Substitutions in a nanobody against a Pseudomonas CdiI immunity protein

The starting design is a 126-residue nanobody that sets all three of its binding loops (CDRs) against a largely helical surface of its target, a CdiI immunity protein domain-containing protein from Pseudomonas. All structures and binding changes here are computed, and none is confirmed by experiment.

Target sequence: MKKEQYANLSRLLGCYFHQDWTKEFLNSNHALEEIVKCEPVSCLRDSVKEIEHLLSQSMTETDYSELMASSLGCYFEPSGENTHYSDWLSKMAIYFKSQQ

Starting nanobody: QVQLQESGGGLVQAGGSLRLSCAASGNLSNILRIGWYRQAPGKERELVASISAYGITYYADSVKGRFTISRDNAKNTVYLQMNSLKPEDTAVYYCAAALADYTGLSPDEPEAYKYWGQGTQVTVSS

Folding the sequences together gives this model.
Amino acid sequence: MKKEQYANLSRLLGCYFHQDWTKEFLNSNHALEEIVKCEPVSCLRDSVKEIEHLLSQSMTETDYSELMASSLGCYFEPSGENTHYSDWLSKMAIYFKSQQ
Amino acid sequence: QVQLQESGGGLVQAGGSLRLSCAASGNLSNILRIGWYRQAPGKERELVASISAYGITYYADSVKGRFTISRDNAKNTVYLQMNSLKPEDTAVYYCAAALADYTGLSPDEPEAYKYWGQGTQVTVSS
């Protein structure tokens, strides 16, 4: 259900924010920069659509944490960078849009 | 850059209502969140309410149920509807914008907000 609906986002999160992501990237911005550098524009565009759908769902931060970690395979925790899932996802969508 | 202009402040009796407006102009594509802060004399500036680019809202406990933040994307304007006003709400109210390209600071902290309006006075008489 959720994994198919967010397939592009899930792939990006699993690939770049994997279990050992802090060994590859200095911080979440560094990983996002690598995504923009390495991924096709169509992937960024499709991921923005998925992020915007996710943000439209009236979720709590606990709901975001459960979905992102358990269903979408994201090992990055926004609280470790003093932010919330909702703001981090918003930042990602805004950043990916700026690259189109 | 971003320019923010507040309006709608004034003098009102306790129990009354005011609606503040924050008109944003300039390069708005990088705004993550717009917030309303207030500062009473001798006190620190405090967050009252904020709304993200995607409509996600936050309210300080002191205003929950009385204040409503909203945005009109066509007008690039954020509103703060303030109902059931109390003398304790008396302050200068500031609109502020946090940008998406800034990390390491919580958007709940005033330091995360790069752009600020000039402020509008709200005075609630008893």

Numbering runs sequentially along each chain, without an antibody scheme. In CDR1, Leu32 rests on target Asp87, Ser90 and Lys91, and Arg33 forms a salt bridge with that same aspartate. In CDR2, Tyr54 hydrogen-bonds to target Glu52, and Ile56 lies against target Ser86. CDR3 reaches the target's Lys91 and Ile94 through Ala100, its Asn29 through Thr103, and its Asn82, Asp87 and His84 through Ser106, Pro107 and Asp108, respectively. Each round is compared with the baseline, the best design so far.

1. Asparagine 30 changes to glutamine and isoleucine 56 to histidine. Asn30 grazes target Ile94, and Ile56 rests on target Ser86. Is this variant a stronger binder? Result: Yes, it is predicted to be stronger, and it becomes the baseline. His56 keeps the old contact, adds target Leu55 and hydrogen-bonds to target Tyr64, while Gln30 only brushes target Ile94 and Ser98. A ring that can both pack and hydrogen-bond may suit this site, though neither substitution is tested alone.

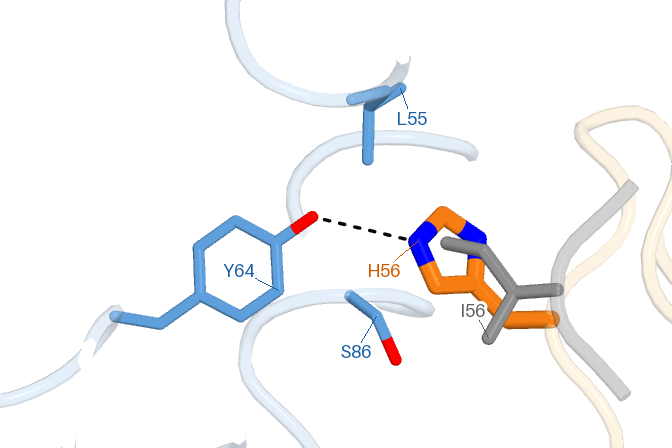
Isoleucine 56 to histidine beside target Leu55, Tyr64 and Ser86, with the old side chain gray, the new one orange and target residues blue. Throughout, dashed lines are the polar contacts of just the one model drawn; only those that persist from model to model count as bonds in the text.

2. Serine 106 changes to leucine and proline 107 to asparagine. Ser106 lies against target Asn82 and hydrogen-bonds to its backbone; Pro107 skims target Asn82, Thr83 and Asp87. Does the pair impair binding? Result: No, predicted binding is left intact, and the baseline stays. Leu106 meets target Asp87, Asn107 grazes target His84, and Leu105 settles on target Asn82, while Leu32 and Tyr102 lose their packing against target Lys91. Gains and losses appear to cancel.

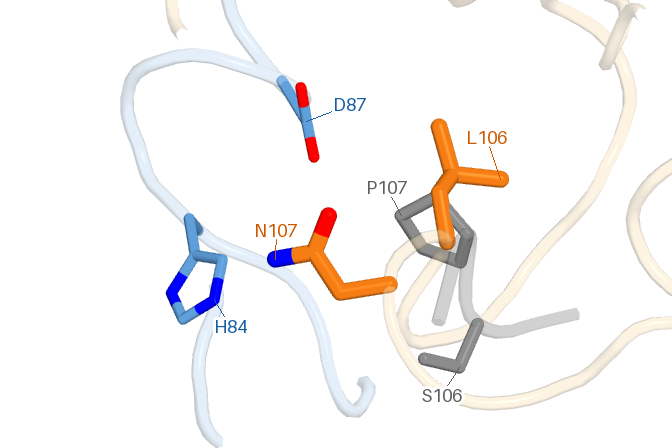
Serine 106 to leucine and proline 107 to asparagine near target His84 and Asp87, with the old binder overlaid on the new pose.

3. Alanine 98, which has no lasting target contact, changes to leucine. Would this variant bind better or worse than the baseline? Result: Better; modelled binding improves, and the substitution is carried forward. Leu98 has no lasting contact either, but Leu32 gains packing against target Asp87, and Tyr102 hydrogen-bonds to target Thr83 and, through its own backbone, to target Lys91. The larger side chain probably acts indirectly by supporting the shape of CDR3.

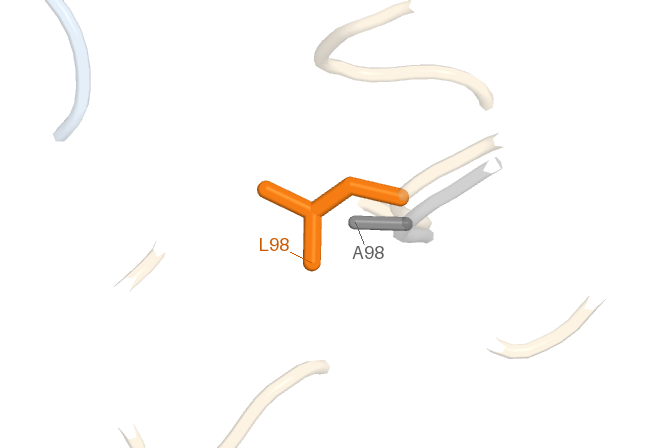
Alanine 98 to leucine, with no target residue near enough to draw.

4. Histidine 56 changes to asparagine and glutamate 111 to threonine. His56 sits against the target's Leu55 and Ser86 and hydrogen-bonds to its Tyr64 and Leu55 backbone; Glu111 makes no consistent contact. Is this a favorable change? Result: No, it is predicted to be unfavorable and is dropped. Asn56 merely brushes target Ser86, and Thr111 stays off the interface. Asparagine may be too small to replace the ring, although position 111 could also contribute.

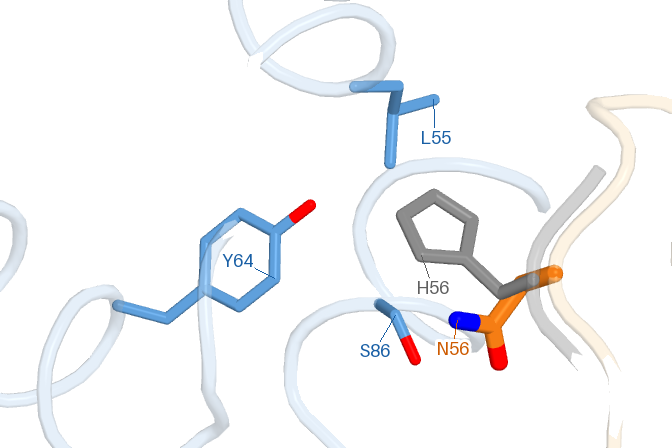
Histidine 56 to asparagine, with target Leu55, Tyr64 and Ser86.

5. Leucine 32 changes to tyrosine and tyrosine 102 to glutamate. Leu32 nestles among target Asp87, Ser90, Lys91 and Ile94, and Tyr102 hydrogen-bonds to target Thr83 and Lys91. Should this variant be a priority to make? Result: No, computed binding falls sharply, and the baseline stays. Tyr32 keeps the same partners, but Glu102 only grazes target Lys91, and Asp108 loses its bond to target His84. New packing elsewhere on target Ile94 and Tyr95 does not compensate. Lost hydrogen bonds, crowding at position 32 or both may be responsible.

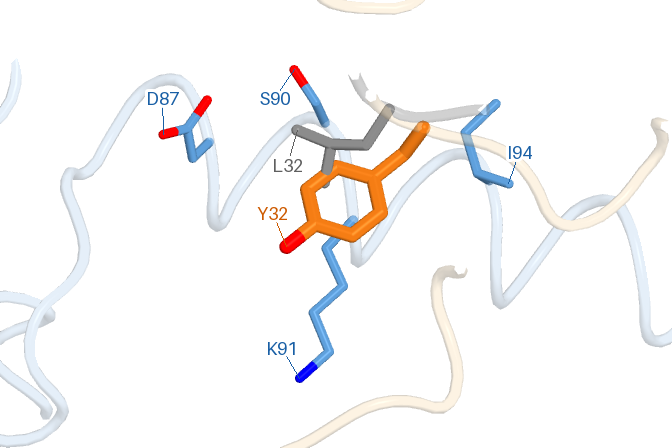
Leucine 32 to tyrosine, with target Asp87, Ser90, Lys91 and Ile94.

6. Isoleucine 31 changes to phenylalanine and alanine 100 to proline. Ile31 skims target Ile94, and Ala100 rests against it. How does this pair look for binding? Result: Poor; predicted binding deteriorates, and neither is kept. Both positions retain their contacts, but the Tyr102 backbone loses its bond to target Lys91. Proline may constrain CDR3 awkwardly, though its effect cannot be separated from that of Phe31.

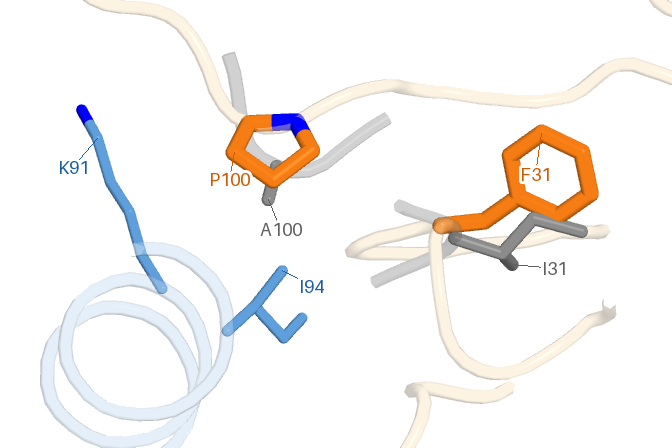
Alanine 100 to proline and isoleucine 31 to phenylalanine, with target Lys91 and Ile94.

7. Tyrosine 54 changes to asparagine. Tyr54 lies across target Glu52, Leu55, Ser90 and Ala93 and hydrogen-bonds to the glutamate. Is the variant a stronger binder? Result: No, it is predicted to be far weaker, and the baseline stays. The variant cannot be placed reliably on the target, so its contacts are unknown. Asparagine probably lacks the reach and broad packing surface of tyrosine.

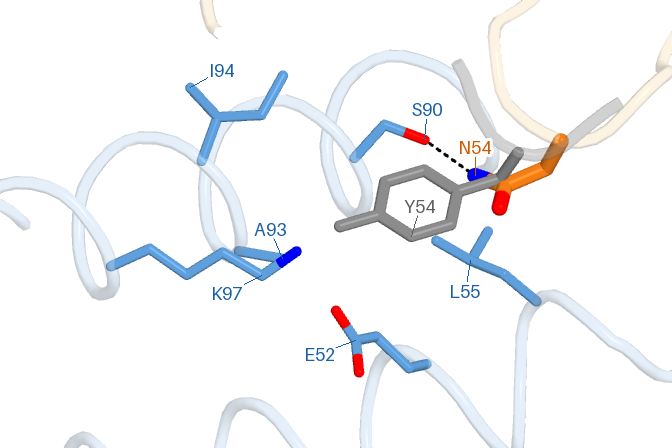
Tyrosine 54 to asparagine, with target Glu52, Leu55, Ser90, Ala93, Ile94 and Lys97.

8. Leucine 32 changes to phenylalanine and alanine 100 to methionine. Both original residues touch target Ile94, and Leu32 also meets target Asp87, Ser90 and Lys91. Does the pair impair binding? Result: Yes, modelled binding is severely impaired, and the pair is dropped. No dependable binding arrangement emerges. Enlarging two side chains around the same target residue may overcrowd it.

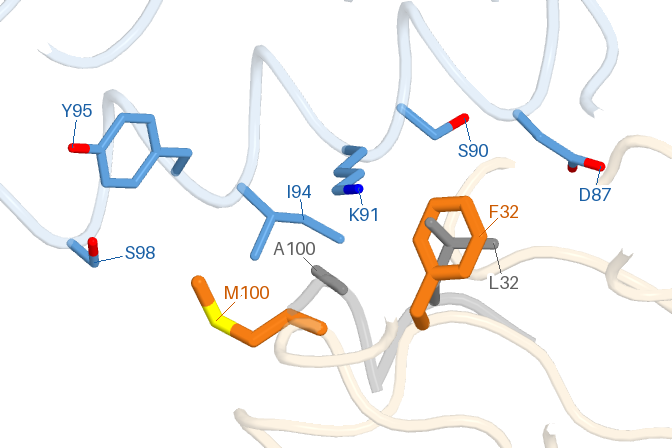
Leucine 32 to phenylalanine and alanine 100 to methionine, with target Asp87, Ser90, Lys91 and Ile94 among the residues drawn.

9. Glutamine 30 changes to valine and tyrosine 54 to asparagine. Gln30 brushes target Ile94 and Ser98, while Tyr54 bonds to target Glu52 and covers the adjoining patch. Would this variant bind better or worse? Result: Much worse by prediction, so the baseline stays. Its position on the target is uncertain. Asn54 alone causes a large drop in round 7, so this says little about Val30 except that it offers no rescue.

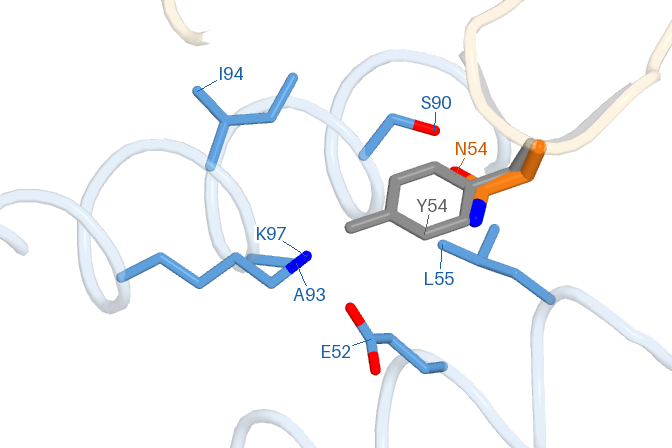
Tyrosine 54 to asparagine, overlaid on the earlier design's pose near target Glu52, Leu55, Ser90 and Ala93.

10. Tyrosine 54 changes to leucine and serine 106 to threonine. Tyr54 hydrogen-bonds to target Glu52, and Ser106 to the backbone of target Asn82. Is this change favorable? Result: No, it is computed to be highly unfavorable and is discarded. There is no trustworthy model of the new contacts. Leucine lacks both ring and hydroxyl, suggesting that hydrophobicity alone is insufficient at position 54, though Thr106 may share the blame.

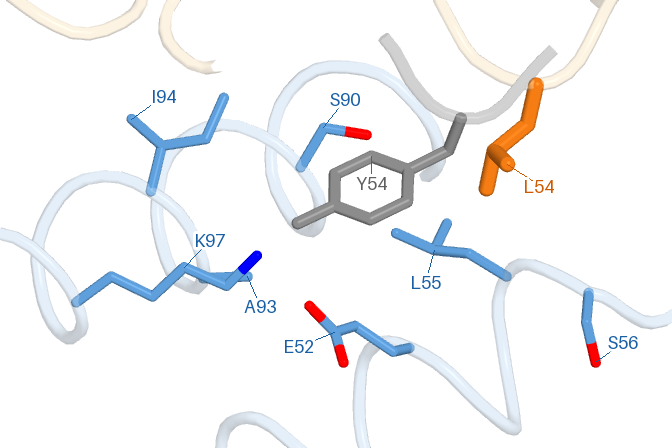
Tyrosine 54 to leucine, with target residues including Glu52, Leu55, Ser90 and Ala93.

11. Leucine 32 changes to isoleucine and arginine 33 to asparagine. Both original residues engage target Asp87, Leu32 by packing and Arg33 by a salt bridge. Does this variant deserve priority? Result: No, expected binding falls steeply, and the baseline stays. Ile32 keeps target Ser90, Lys91 and Ile94 but loses the aspartate, to which Asn33 offers only a neutral hydrogen bond. The missing charge pair and altered branching plausibly both matter.

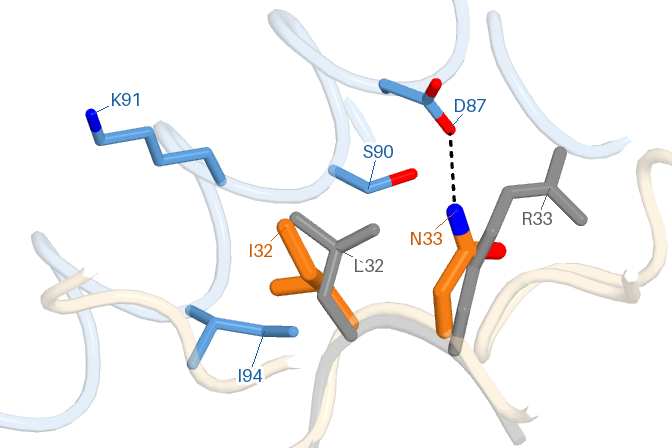
Leucine 32 to isoleucine and arginine 33 to asparagine, with target Asp87, Ser90, Lys91 and Ile94.

12. Tyrosine 58 changes to arginine and leucine 99 to aspartate. Neither original residue touches the target consistently. How does this pair look for binding? Result: Promising; predicted binding improves, and both join the baseline. Arg58 lies against target His84 and forms a salt bridge with target Asp87, which Pro107 now also presses against. Asp99 makes no lasting contact. The added charge pair is a plausible explanation, but an indirect contribution from Asp99 remains possible.

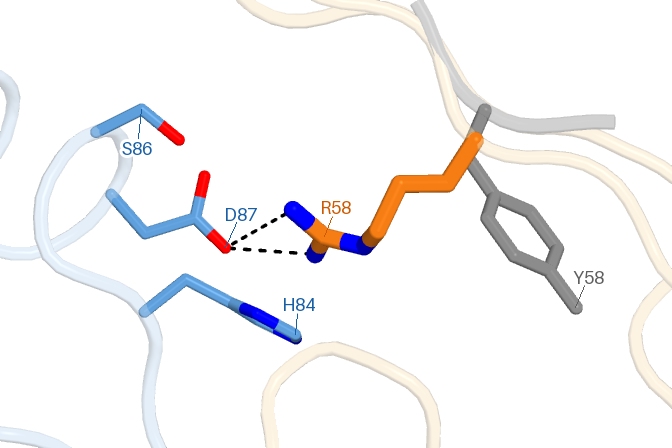
Tyrosine 58 to arginine, with target His84, Ser86 and Asp87.

13. Serine 106, which sits against target Asn82 and bonds to its backbone, changes to aspartate. Is this a stronger binder? Result: No, it is predicted to bind about as well, and the baseline stays. Asp106 only skims target Asn82. Thr103 gains packing on target Asn29 and a hydrogen bond to target Lys91, while the Tyr102 backbone loses its bond to that lysine. The serine's bond seems dispensable, perhaps because the loop can adjust.

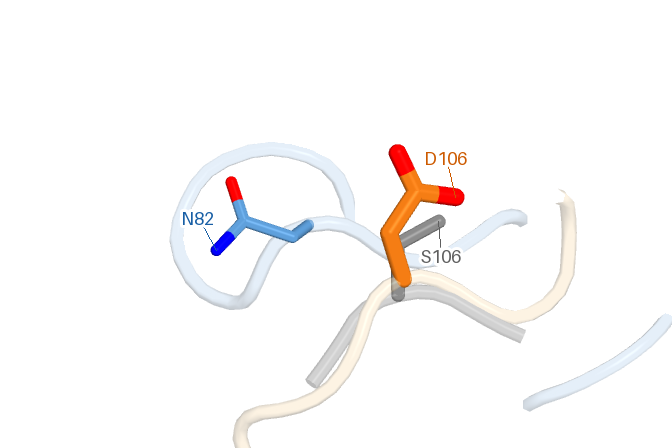
Serine 106 to aspartate, with target Asn82.

14. Leucine 32 changes to aspartate and threonine 103 to histidine. Leu32 fits among target Asp87, Ser90, Lys91 and Ile94, and Thr103 hydrogen-bonds to target Asn29. Does the pair impair binding? Result: Yes, computed binding suffers greatly, and neither is kept. The complex cannot be modelled with confidence. Asp32 would replace hydrophobic packing with a negative charge near target Asp87, a likely penalty, while the role of His103 is unresolved.

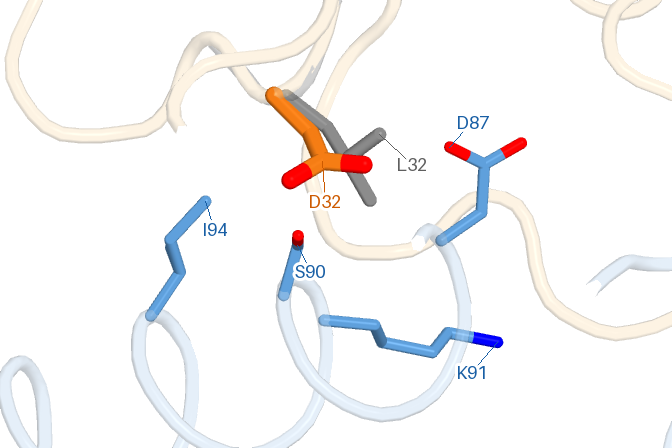
Leucine 32 to aspartate, overlaid on the earlier design's pose with target Asp87, Ser90, Lys91 and Ile94.

15. Glutamine 30, which grazes target Ile94 and Ser98, changes to methionine. Would this variant bind better or worse? Result: Neither; predicted binding is about the same, so Gln30 stays. Met30 makes fuller contact with target Ile94, but extra packing at this apparently peripheral position seems to add little.

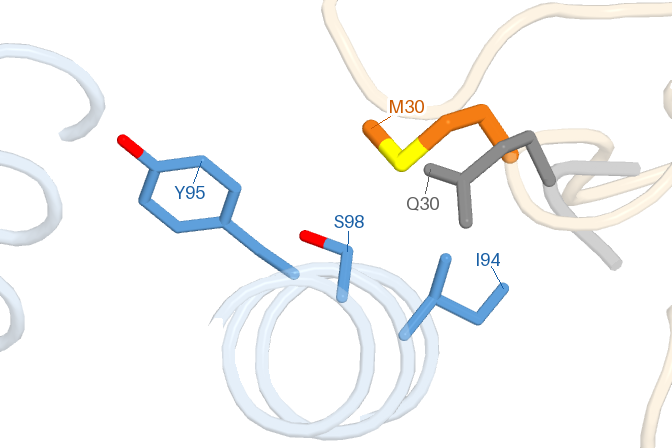
Glutamine 30 to methionine, with target Ile94, Tyr95 and Ser98.

16. Arginine 33 changes to leucine and arginine 58 to isoleucine. Both arginines form salt bridges with target Asp87, and Arg58 also rests on target His84. Is this change favorable? Result: No, it is predicted to be strongly unfavorable, and the baseline stays. Leu33 only brushes target Asp87, and Ile58 target His84. Leu32 and Pro107 also lose their packing against the aspartate. Leaving that carboxylate without its positive partners probably explains the drop.

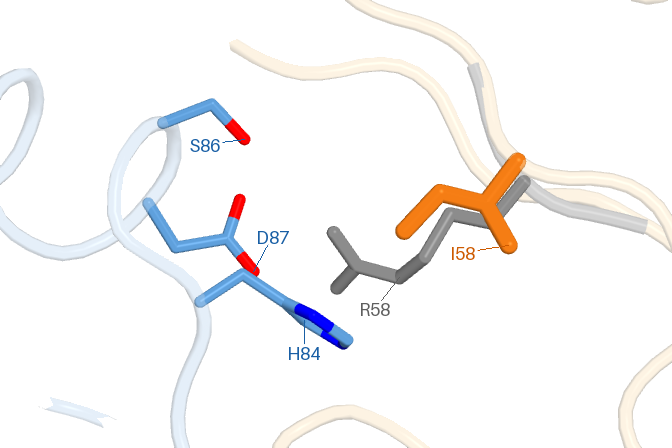
Arginine 58 to isoleucine, with target His84, Ser86 and Asp87.

17. Serine 106 changes to asparagine and proline 107 to lysine. Ser106 bonds to the backbone of target Asn82, and Pro107 lies against target Thr83 and Asp87. Should this variant be prioritized? Result: No, modelled binding falls sharply, and the pair is dropped. Asn106 grazes target Asn82, while Lys107 hydrogen-bonds to target Thr83 and touches target Asp87. Arg58 gains a bond to target His84, but Leu32 loses packing on target Asp87 and Ile94, and His56 loses its bond to the target's Leu55 backbone. Since other substitutions here are tolerated in rounds 2 and 13, the long lysine may be displacing the nanobody, though it is not tested alone.

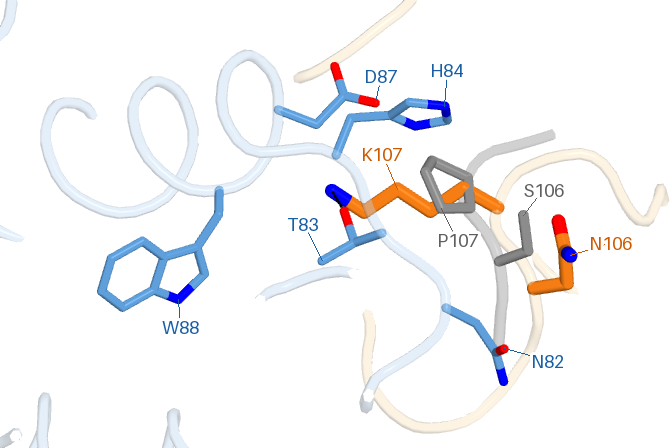
Proline 107 to lysine and serine 106 to asparagine, with target Asn82, Thr83, His84, Asp87 and Trp88.

The best design overall comes from round 12 and is predicted to bind far better than the start. It carries asparagine 30 to glutamine, isoleucine 56 to histidine, tyrosine 58 to arginine, alanine 98 to leucine and leucine 99 to aspartate.

Final nanobody: QVQLQESGGGLVQAGGSLRLSCAASGNLSQILRIGWYRQAPGKERELVASISAYGHTRYADSVKGRFTISRDNAKNTVYLQMNSLKPEDTAVYYCAALDADYTGLSPDEPEAYKYWGQGTQVTVSS

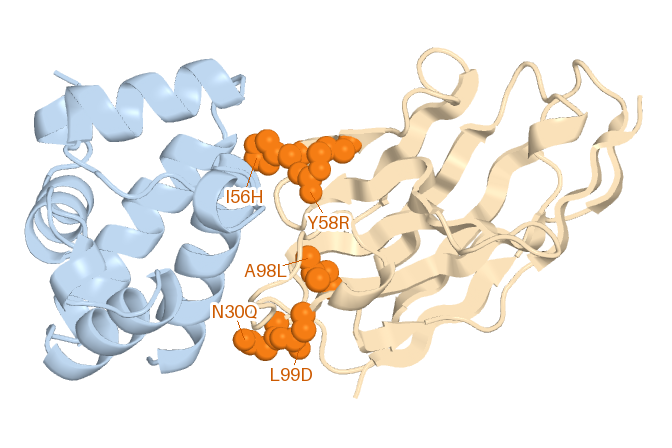
The whole final complex, with the target pale blue, the nanobody pale orange and side chains that differ from the start as orange spheres.

Against this target, the predictions favor positive charge around its Asp87, supplied by the nanobody's Arg33 and Arg58. They also favor rings that both pack and hydrogen-bond: Tyr54 at target Glu52, and His56 at target Leu55 and Tyr64. Around target Ile94, the preferred combination is a medium-sized hydrophobic leucine at nanobody position 32 and a small alanine at 100. In CDR3, Leu98 appears to help indirectly, while Tyr102, Thr103 and Asp108 supply hydrogen bonds. Nanobody positions 30 and 106 tolerate some variation. The predictions argue against removing the arginines, shrinking the rings at 54 or 56, adding bulk or charge at 32, enlarging 100, or placing glutamate at 102 or lysine at 107. Of these warnings, only the one for Tyr54 rests on a substitution tested alone.